# A minibinder on the tyrosine-rich face of an acetyltransferase

One tyrosine stands out on our target, ribosomal-protein-alanine N-acetyltransferase from Thermoprotei: it sits in a loop and meets a tryptophan and two lysines of the starting minibinder. All structures and binding effects here are computed, and only experiments could confirm them.

The target: MPPTYQGLGITYSMNAGEAISCSGNPPEDLLNEIYGVELTCFKDPYPPRLLLYYVRLAPDLFIVCRSGEKIVGYAIGVIENYGRTGHVVSICVHKDHRRKGVGRILMETLEKLFIEKGAIEAKLEVRVSNEPAINLYRSMGYTIANIYHSYYSDGEDAYIMIKSLSKTRNVSPRYIS

The starting binder: DDELVPLWDRFLKPISNDGVKAYKVRNRAIVFLKSDMDDLLLEDLARSIMRKYGVESVRFVKSNGEIVEIR

Predicted starting complex, target first:
């Protein structure tokens, strides 16, 4: 199936010369392929209509990454809390493409977009057992703020992790008024 | 006794922000929506909620107060 992206892609060079191309606003006929990737990530996959809902809700925050013609991962962001919070609703790297930096690329892409939209905080949920994801998020500046008990369909808890997007003591944002 | 039991779910996070927006009361789930969703999506979500929590129906309350109930 040919790529159907119509928008600007960002290409990342990976180890061994592999190129990963990422962009938002996926066409709706790509959703079955995205659902295929979703199925490799979650025991409780989003139904395709929920994926469609997110594409329509915030298409520029629905990021898809490809290696050649293959989708290797996606992430969904939404802006909440009167514009203050970027929520990473879902992030999924295809099981055959993990440990190659795709997850970090997806997260960094969303964080830049959240900042461009005026968000000052990023938020996500992660299985308490998912140490690789937790370690990645900590390395990116996320901290655990709370636990949602029995969040997942198998009864596993989720950590709520948050990151400040706009705080820096060495930048003087107070000039903005 | 009739107790409001908060619900969390991977499906509920897009509409349950900053606290509990979904509850179980006896054999019904009540879900407060922040955004409009089409009825076919609500049916998919309701089936997942009924399966996970063992409720007989799901009542979605839209932000405009409109109610969609699925059994």
């Amino acid at each position: 199936m040919p790529p159907t992206y119509q928008g600007l892609g960002i290409t990342y060079s990976m180890n061994a010369g592999e190129a990963i191309s990422c962009s938002g606003n996926p066409p709706e006929d790509l959703l079955n392929e995205i659902y295929g990737v979703e199925l490799t990530c979650f025991k409780d996959p989003y139904p395709p209509r929920l994926l469609l809902y997110y594409v329509r809700l915030a298409p520029d925050l629905f990021i898809v990454c490809r290696s050649g013609e293959k989708i290797v991962g996606y992430a969904i962001g939404v802006i909440e809390n009167y514009g203050r919070t970027g929520h990473v609703v879902s992030i999924c790297v295809h099981k055959d493409h993990r440990r190659k930096g795709v997850g970090r690329i997806l997260m960094e892409t969303l964080e830049k977009l959240f900042i461009e939209k005026g968000a000052i905080e990023a938020k996500l949920e992660v299985r308490v057992s998912n140490e690789p994801a937790i370690n990645l998020y900590r390395s990116m500046g996320y901290t655990i703020a709370n636990i949602y008990h029995s969040y997942y369909s198998d009864g596993e808890d989720a950590y709520i992790m948050i990151k400040s997007l706009s705080k820096t003591r060495n930048v003087s944002p107070r000039y903005i008024s | 006794d009739d107790e409001l039991v908060p619900l969390w779910d991977r499906f509920l996070k897009p509409i349950s922000n900053d606290g509990v927006k979904a509850y179980k009361v006896r054999n019904r789930a009540i879900v407060f929506l922040k955004s409009d969703m089409d009825d076919l999506l609500l049916e998919d979500l309701a089936r997942s909620i009924m399966r996970k929590y063992g409720v007989e129906s799901v009542r979605f309350v839209k932000s405009n107060g409109e109610i969609v109930e699925i059994r």

That tyrosine is the target's Tyr151. The binder runs a loop past it and past target Tyr46, and lays its first helix against the target's helical Arg49, Leu50 and Tyr53. Mutations are always in the binder, and each mutant is compared with the parent sequence, the best design so far.

## The binding loop and first helix

Is complex formation favoured or disfavoured by tyrosine in place of Asp9, methionine in place of Phe11 and valine in place of Asp36? Favoured, by prediction, and this becomes the parent sequence. Tyr9 packs against and hydrogen-bonds to target Ser153, where aspartate only grazed target Tyr151. The other two loop positions keep their partners. The new bond may help, but three mutations share the credit.

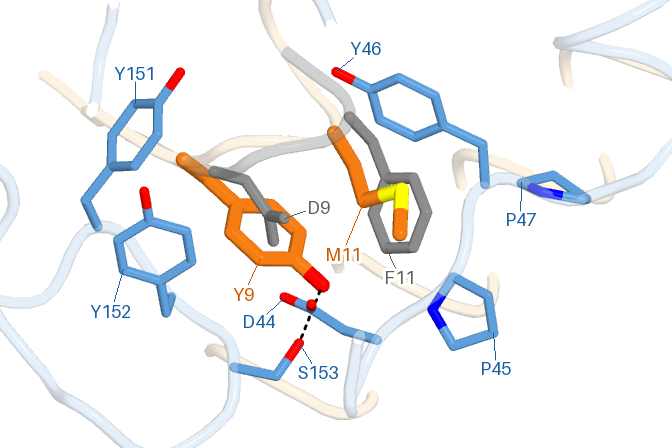
Methionine replaces Phe11 and tyrosine replaces Asp9 near target Asp44, Tyr46 and Ser153, with old side chains gray, new ones orange and target residues blue. Each close-up shows one of several predicted models, with close polar atoms joined by dashes; only those that persist from model to model count as bonds in the text.

Arginine in place of Met11, asparagine in place of Pro14, glutamate in place of Val36 and serine in place of Asp44: good idea or bad? Bad; predicted binding drops sharply, and no reliable pose emerges. In the parent sequence, Met11 and Pro14 lie against target tyrosines, and the binder's helical Asp44 pairs with target Arg49. Polar replacements may spoil that fit.

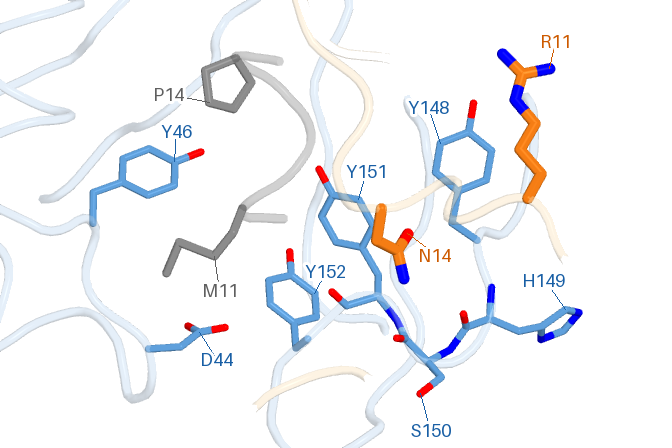
Arginine replaces Met11 and asparagine replaces Pro14, overlaid on the earlier pose near target Tyr46 and Tyr151.

Gain, loss or no change from tyrosine in place of Trp8, isoleucine in place of Val36, arginine in place of Met37 and alanine in place of Leu41? A large predicted loss, again without a trustworthy pose. Met37 and Leu41 normally cover target Tyr53, so a charge and a much shorter side chain are plausible suspects.

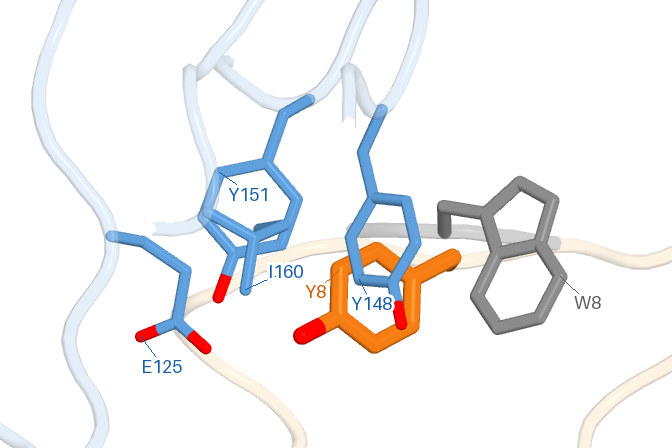
Tyrosine replaces Trp8, overlaid on the earlier pose near target Tyr148 and Tyr151.

How does binding shift with asparagine in place of Arg10, tyrosine in place of Asp38, glutamate in place of Leu40 and glutamate in place of Asp44? Downward, in the model. Short, neutral Asn10 loses arginine's salt bridges to target Glu38 and Asp44. Both new glutamates keep contact with target Arg49, and Tyr38 gains a hydrogen bond to target Arg56, apparently too little compensation.

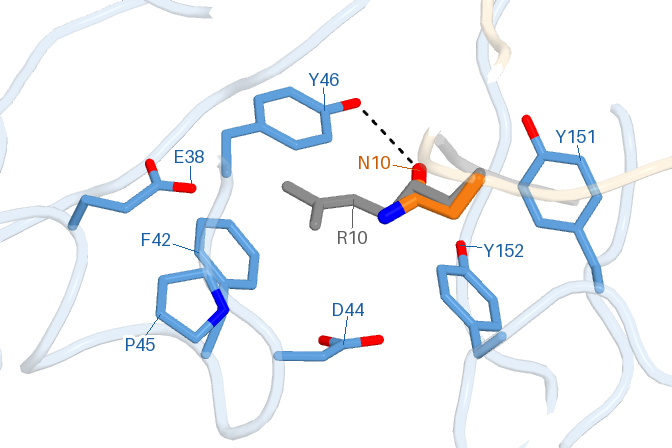
Asparagine replaces Arg10 near target Glu38, Asp44 and Tyr46.

Is phenylalanine in place of Tyr9 predicted to improve on the parent sequence? No, it is a long step backward. The ring still touches target Ser153, but the hydrogen bond goes, the pose shifts, and binder Pro14 and Leu41 leave target Tyr53. Only a hydroxyl is missing, so it may help position the loop, though not necessarily through that one bond.

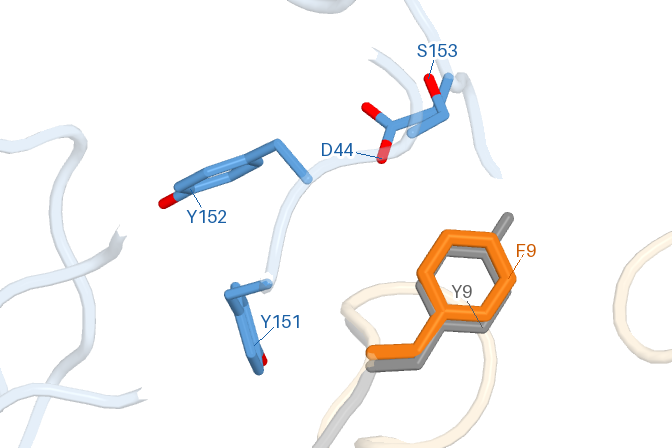
Phenylalanine replaces Tyr9 near target Tyr151 and Ser153.

Do we get a stronger binder with tyrosine in place of Trp8, tryptophan in place of Met11, serine in place of Lys13 and glutamate in place of Leu40? Yes, stronger by prediction, and all four carry forward. Trp11 spreads over target Pro45, Tyr46 and Pro47 and hydrogen-bonds to the target's Asp44 backbone; broad rings suit such proline-rich surfaces. Tyr8 adds packing on target Tyr151, and Ser13 bonds to it, giving up lysine's salt bridge to target Glu125. Glu40 stays against target Arg49. Notice that the mutant wins even though Tyr9 loses its hydrogen bond.

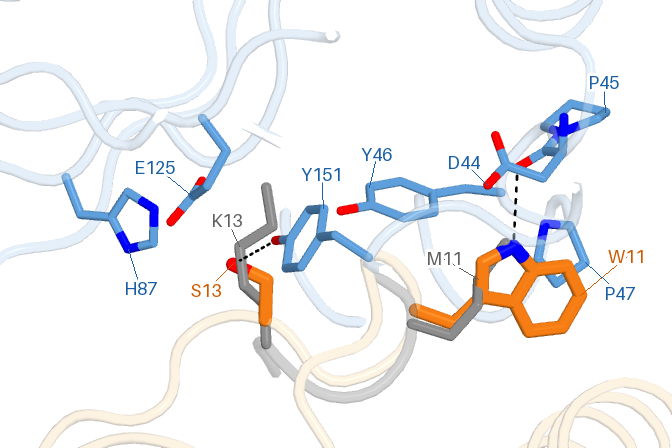
Serine replaces Lys13 and tryptophan replaces Met11 near target Pro45, Tyr46, Pro47 and Tyr151.

Is the complex favoured by threonine in place of Tyr8, tryptophan in place of Arg10, phenylalanine in place of Ser13 and phenylalanine in place of Asp18? It is heavily disfavoured in the calculation, which finds no dependable pose. Tryptophan cannot reproduce arginine's salt bridges, and phenylalanine lacks serine's hydroxyl, so the loop probably loses several anchors together.

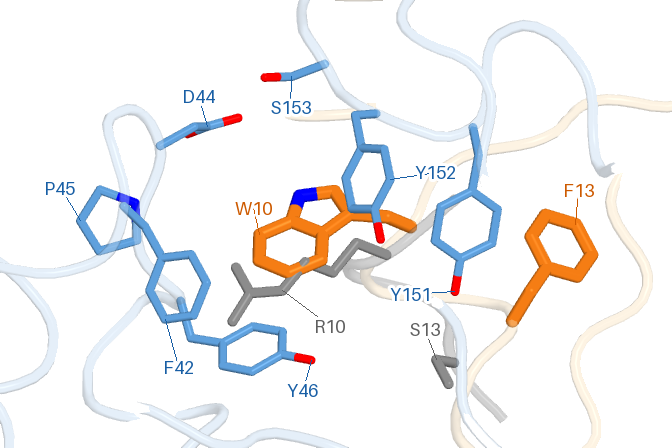
Tryptophan replaces Arg10 and phenylalanine replaces Ser13 near target Asp44, Tyr46 and Tyr151.

Is glutamate in place of Leu41 a good idea? No; predicted affinity falls steeply. From the binder's helix, leucine packs against target Arg49, Leu50 and Tyr53, while glutamate keeps only Arg49. This lone mutation suggests the patch needs hydrophobic cover, even with a positive charge nearby.

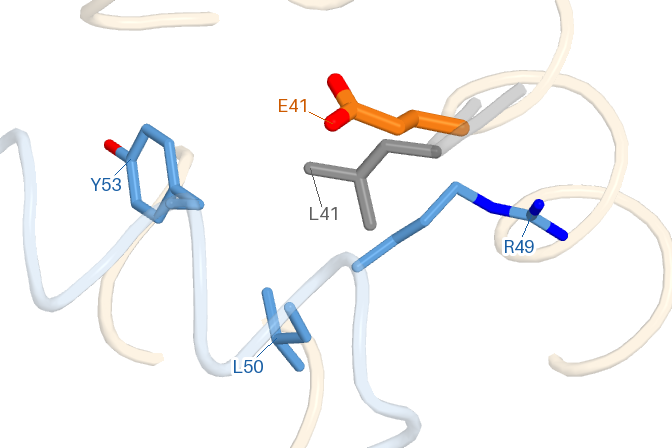
Glutamate replaces Leu41 near target Arg49, Leu50 and Tyr53.

## The target's two tyrosine-bearing loops

Do we gain or lose from phenylalanine in place of Trp11, glutamate in place of Arg28, leucine in place of Glu40 and arginine in place of Lys52? We lose, the model says. Phe11 keeps the packing but has no ring NH to offer the target's Asp44 backbone. Arg52, in the binder's helix, drops lysine's bond to the target's Tyr152 backbone. Leu40 still touches target Arg49, and strand position 28 stays off the interface.

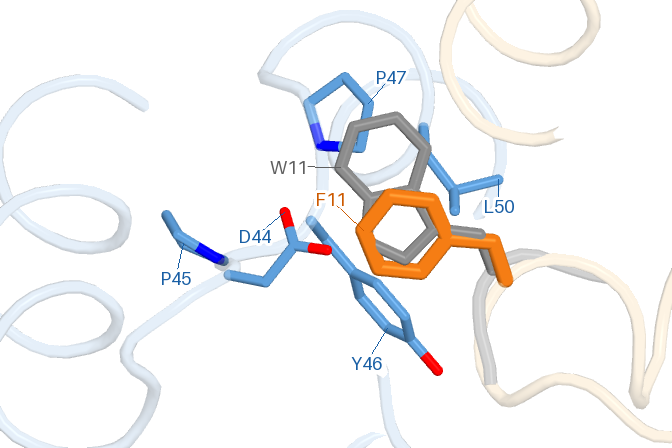
Phenylalanine replaces Trp11 near target Asp44, Pro45, Tyr46 and Pro47.

Which way does binding move with tryptophan in place of Tyr8, valine in place of Tyr9 and tryptophan in place of the binder's Tyr53? Far downward, as computed. Trp8 keeps its partners, but Val9 leaves target Ser153, and Trp53 finds no lasting contact. The pose shifts and binder Arg10 and Trp11 lose hydrogen bonds, which may again reflect Tyr9's role in positioning the loop.

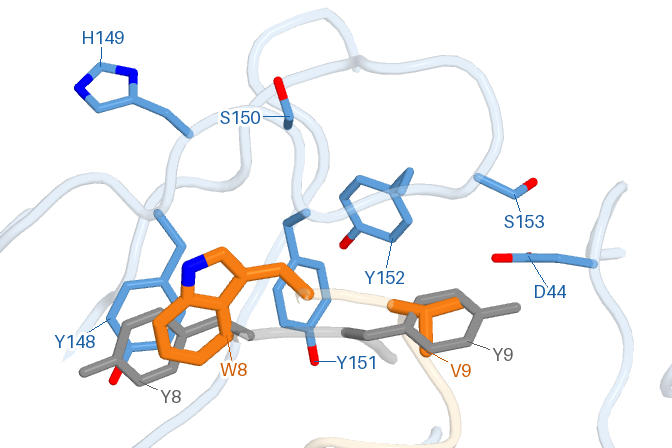
Tryptophan replaces Tyr8 and valine replaces Tyr9 near target Tyr148, Tyr151 and Ser153.

Should we expect an improvement from phenylalanine in place of Tyr8, threonine in place of Ser13 and glycine in place of Asp18? No, a major predicted setback. Phe8 and Thr13 keep their partners, and Asp18 had only brushed target Asn81, so the local contacts explain little. Nearby, however, binder Arg10 loses hydrogen bonds to target Tyr46 and Ser90.

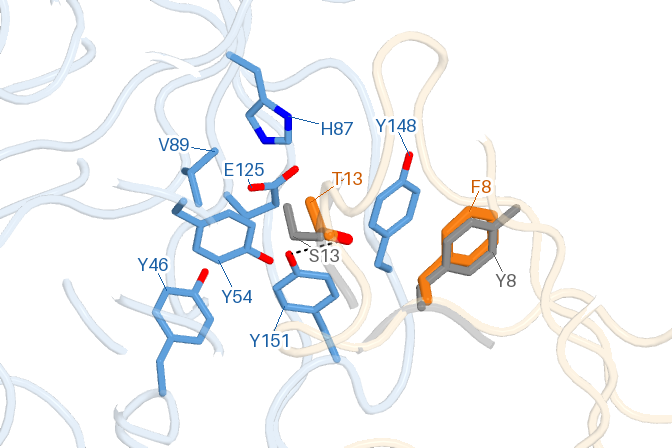
Threonine replaces Ser13 and phenylalanine replaces Tyr8 near target Tyr148 and Tyr151.

Is the binder stronger with isoleucine in place of Trp11, glycine in place of Ser16, serine in place of Gly19 and glutamine in place of Lys52? No, it is predicted to be much weaker. Of tryptophan's partners, Ile11 retains only target Tyr46. Neutral Gln52 holds the target's Ser150 backbone but releases that of Tyr152. Loop positions 16 and 19 make no stable contact.

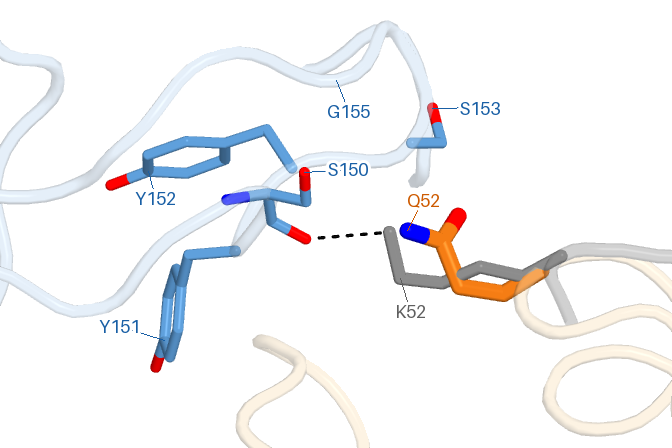
Glutamine replaces Lys52 near target Ser150, Tyr152 and Ser153.

Is association favoured by lysine in place of Ser13, serine in place of Pro14, glutamate in place of Asp18 and arginine in place of Lys52? Strongly disfavoured, by prediction. Ser14 gains hydrogen bonds to target Tyr54, but Lys13 loses serine's bond to target Tyr151 and Arg52 its hold on the target backbone. The pose shifts, pulling binder Arg10 off target Tyr151 too.

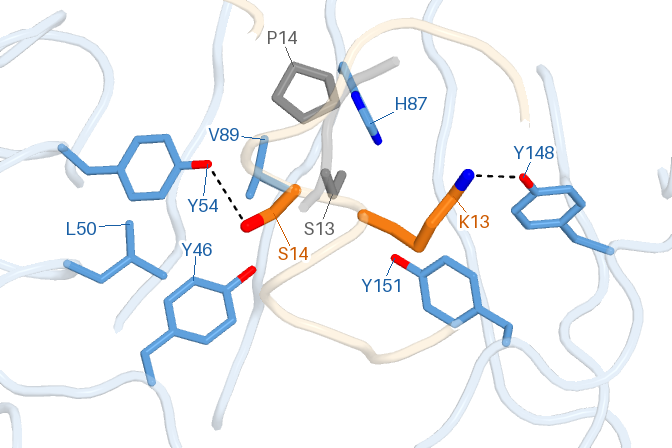
Lysine replaces Ser13 and serine replaces Pro14 near target Tyr54 and Tyr151.

Aspartate in place of Glu3, proline in place of Tyr8, isoleucine in place of Trp11 and aspartate in place of Glu56: wise or unwise? Unwise; modelled binding drops. Both acid swaps lie off the interface. Pro8 keeps target Tyr148 but loses Tyr151, and Ile11 only skims target Tyr46 and Leu50, so lost aromatic coverage is the likely cost.

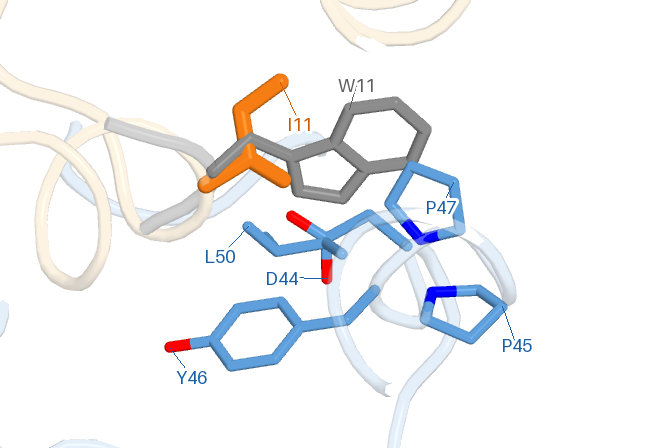
Isoleucine replaces Trp11 near target Pro45, Tyr46, Pro47 and Leu50.

## The target's strands and the edges of the site

Gain, loss or no change from glycine in place of Pro14? A predicted gain, giving a new parent sequence. Proline only grazed target Tyr54, whereas glycine's backbone hydrogen-bonds to it. Neighbouring Ser13 now also bonds to His87 and Glu125 on the target's strands. Removing the rigid ring probably lets the loop settle closer.

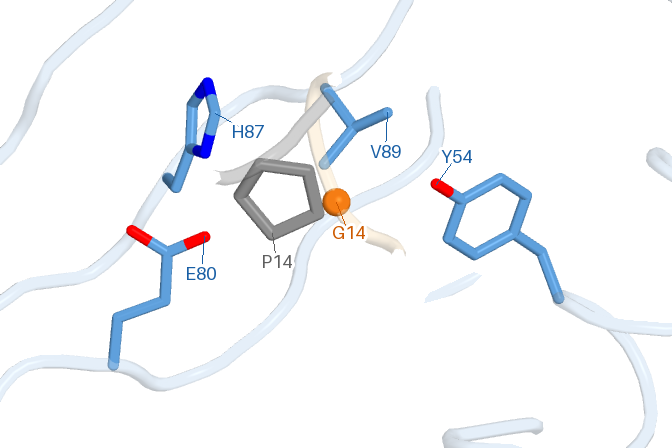
Glycine replaces Pro14 near target Tyr54 and His87.

How does binding respond to arginine in place of Asp18, aspartate in place of Gly19, aspartate in place of Val36 and arginine in place of Lys52? It shifts upward in the model, and we keep all four. Arg18 gives up aspartate's contacts, including a likely repulsive approach to target Glu80, while Asp19 forms a salt bridge with target Lys123. Asp36 stays marginal, and Arg52 bonds to the target's Ser150 and Tyr152 backbone. Better charge matching may explain the gain.

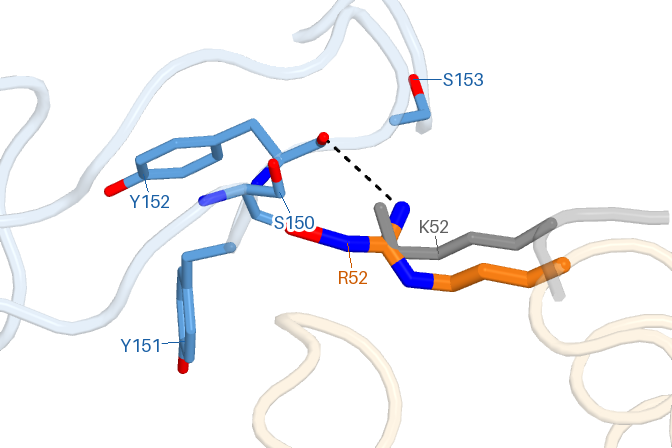
Arginine replaces Lys52 near target Ser150 and Tyr152.

Is lysine in place of Tyr9 a predicted improvement? No, a severe step backward. Lysine packs on target Tyr148 and Tyr151, where tyrosine now only brushes Tyr151. Yet the pose shifts, and binder Ser13 and Gly14 lose their bonds to target His87, Glu125 and Tyr54. Tyr9 seems to matter more for the loop's placement than for its own contacts.

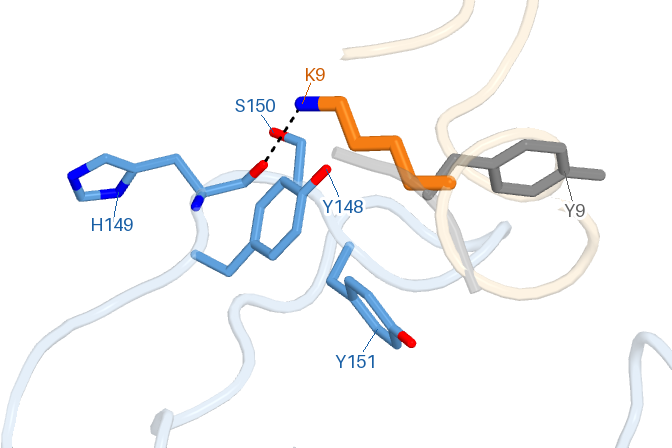
Lysine replaces Tyr9 near target Tyr148 and Tyr151.

## The whole interface

The best design is the mutant that introduced Arg18 and Asp19. It is predicted to bind far better than the start, with a confidently modelled interface.

Its sequence: DDELVPLYYRWLSGISNRDVKAYKVRNRAIVFLKSDMDDELLEDLARSIMRRYGVESVRFVKSNGEIVEIR

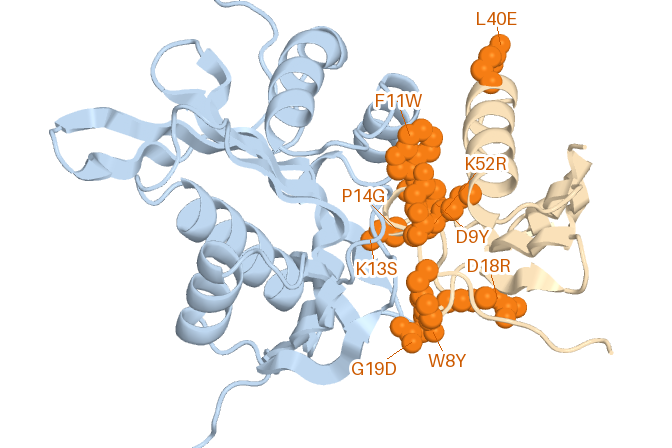
The final complex, with the target pale blue, the binder pale orange and side chains that differ from the start as orange spheres.

What does this target want? The predictions favor a binder loop with Arg10 reaching the target's acidic Glu38 and Asp44, Trp11 covering its Pro45 to Pro47 stretch, and Tyr8 against its Tyr148 and Tyr151. Small Ser13 and Gly14 supply hydrogen bonds. Hydrophobic Met37 and Leu41 cover target Tyr53, an acid at 19 meets target Lys123, and lysine or arginine at 52 holds the target backbone.

Single mutations give the firmest lessons: the predictions favor tyrosine at 9 over phenylalanine or lysine, glycine at 14 over proline, and leucine at 41 over glutamate. The combined mutants argue more tentatively against removing the charge at 10, shrinking 11 or enlarging 13, and warn against new contacts that come at the price of displacing the loop.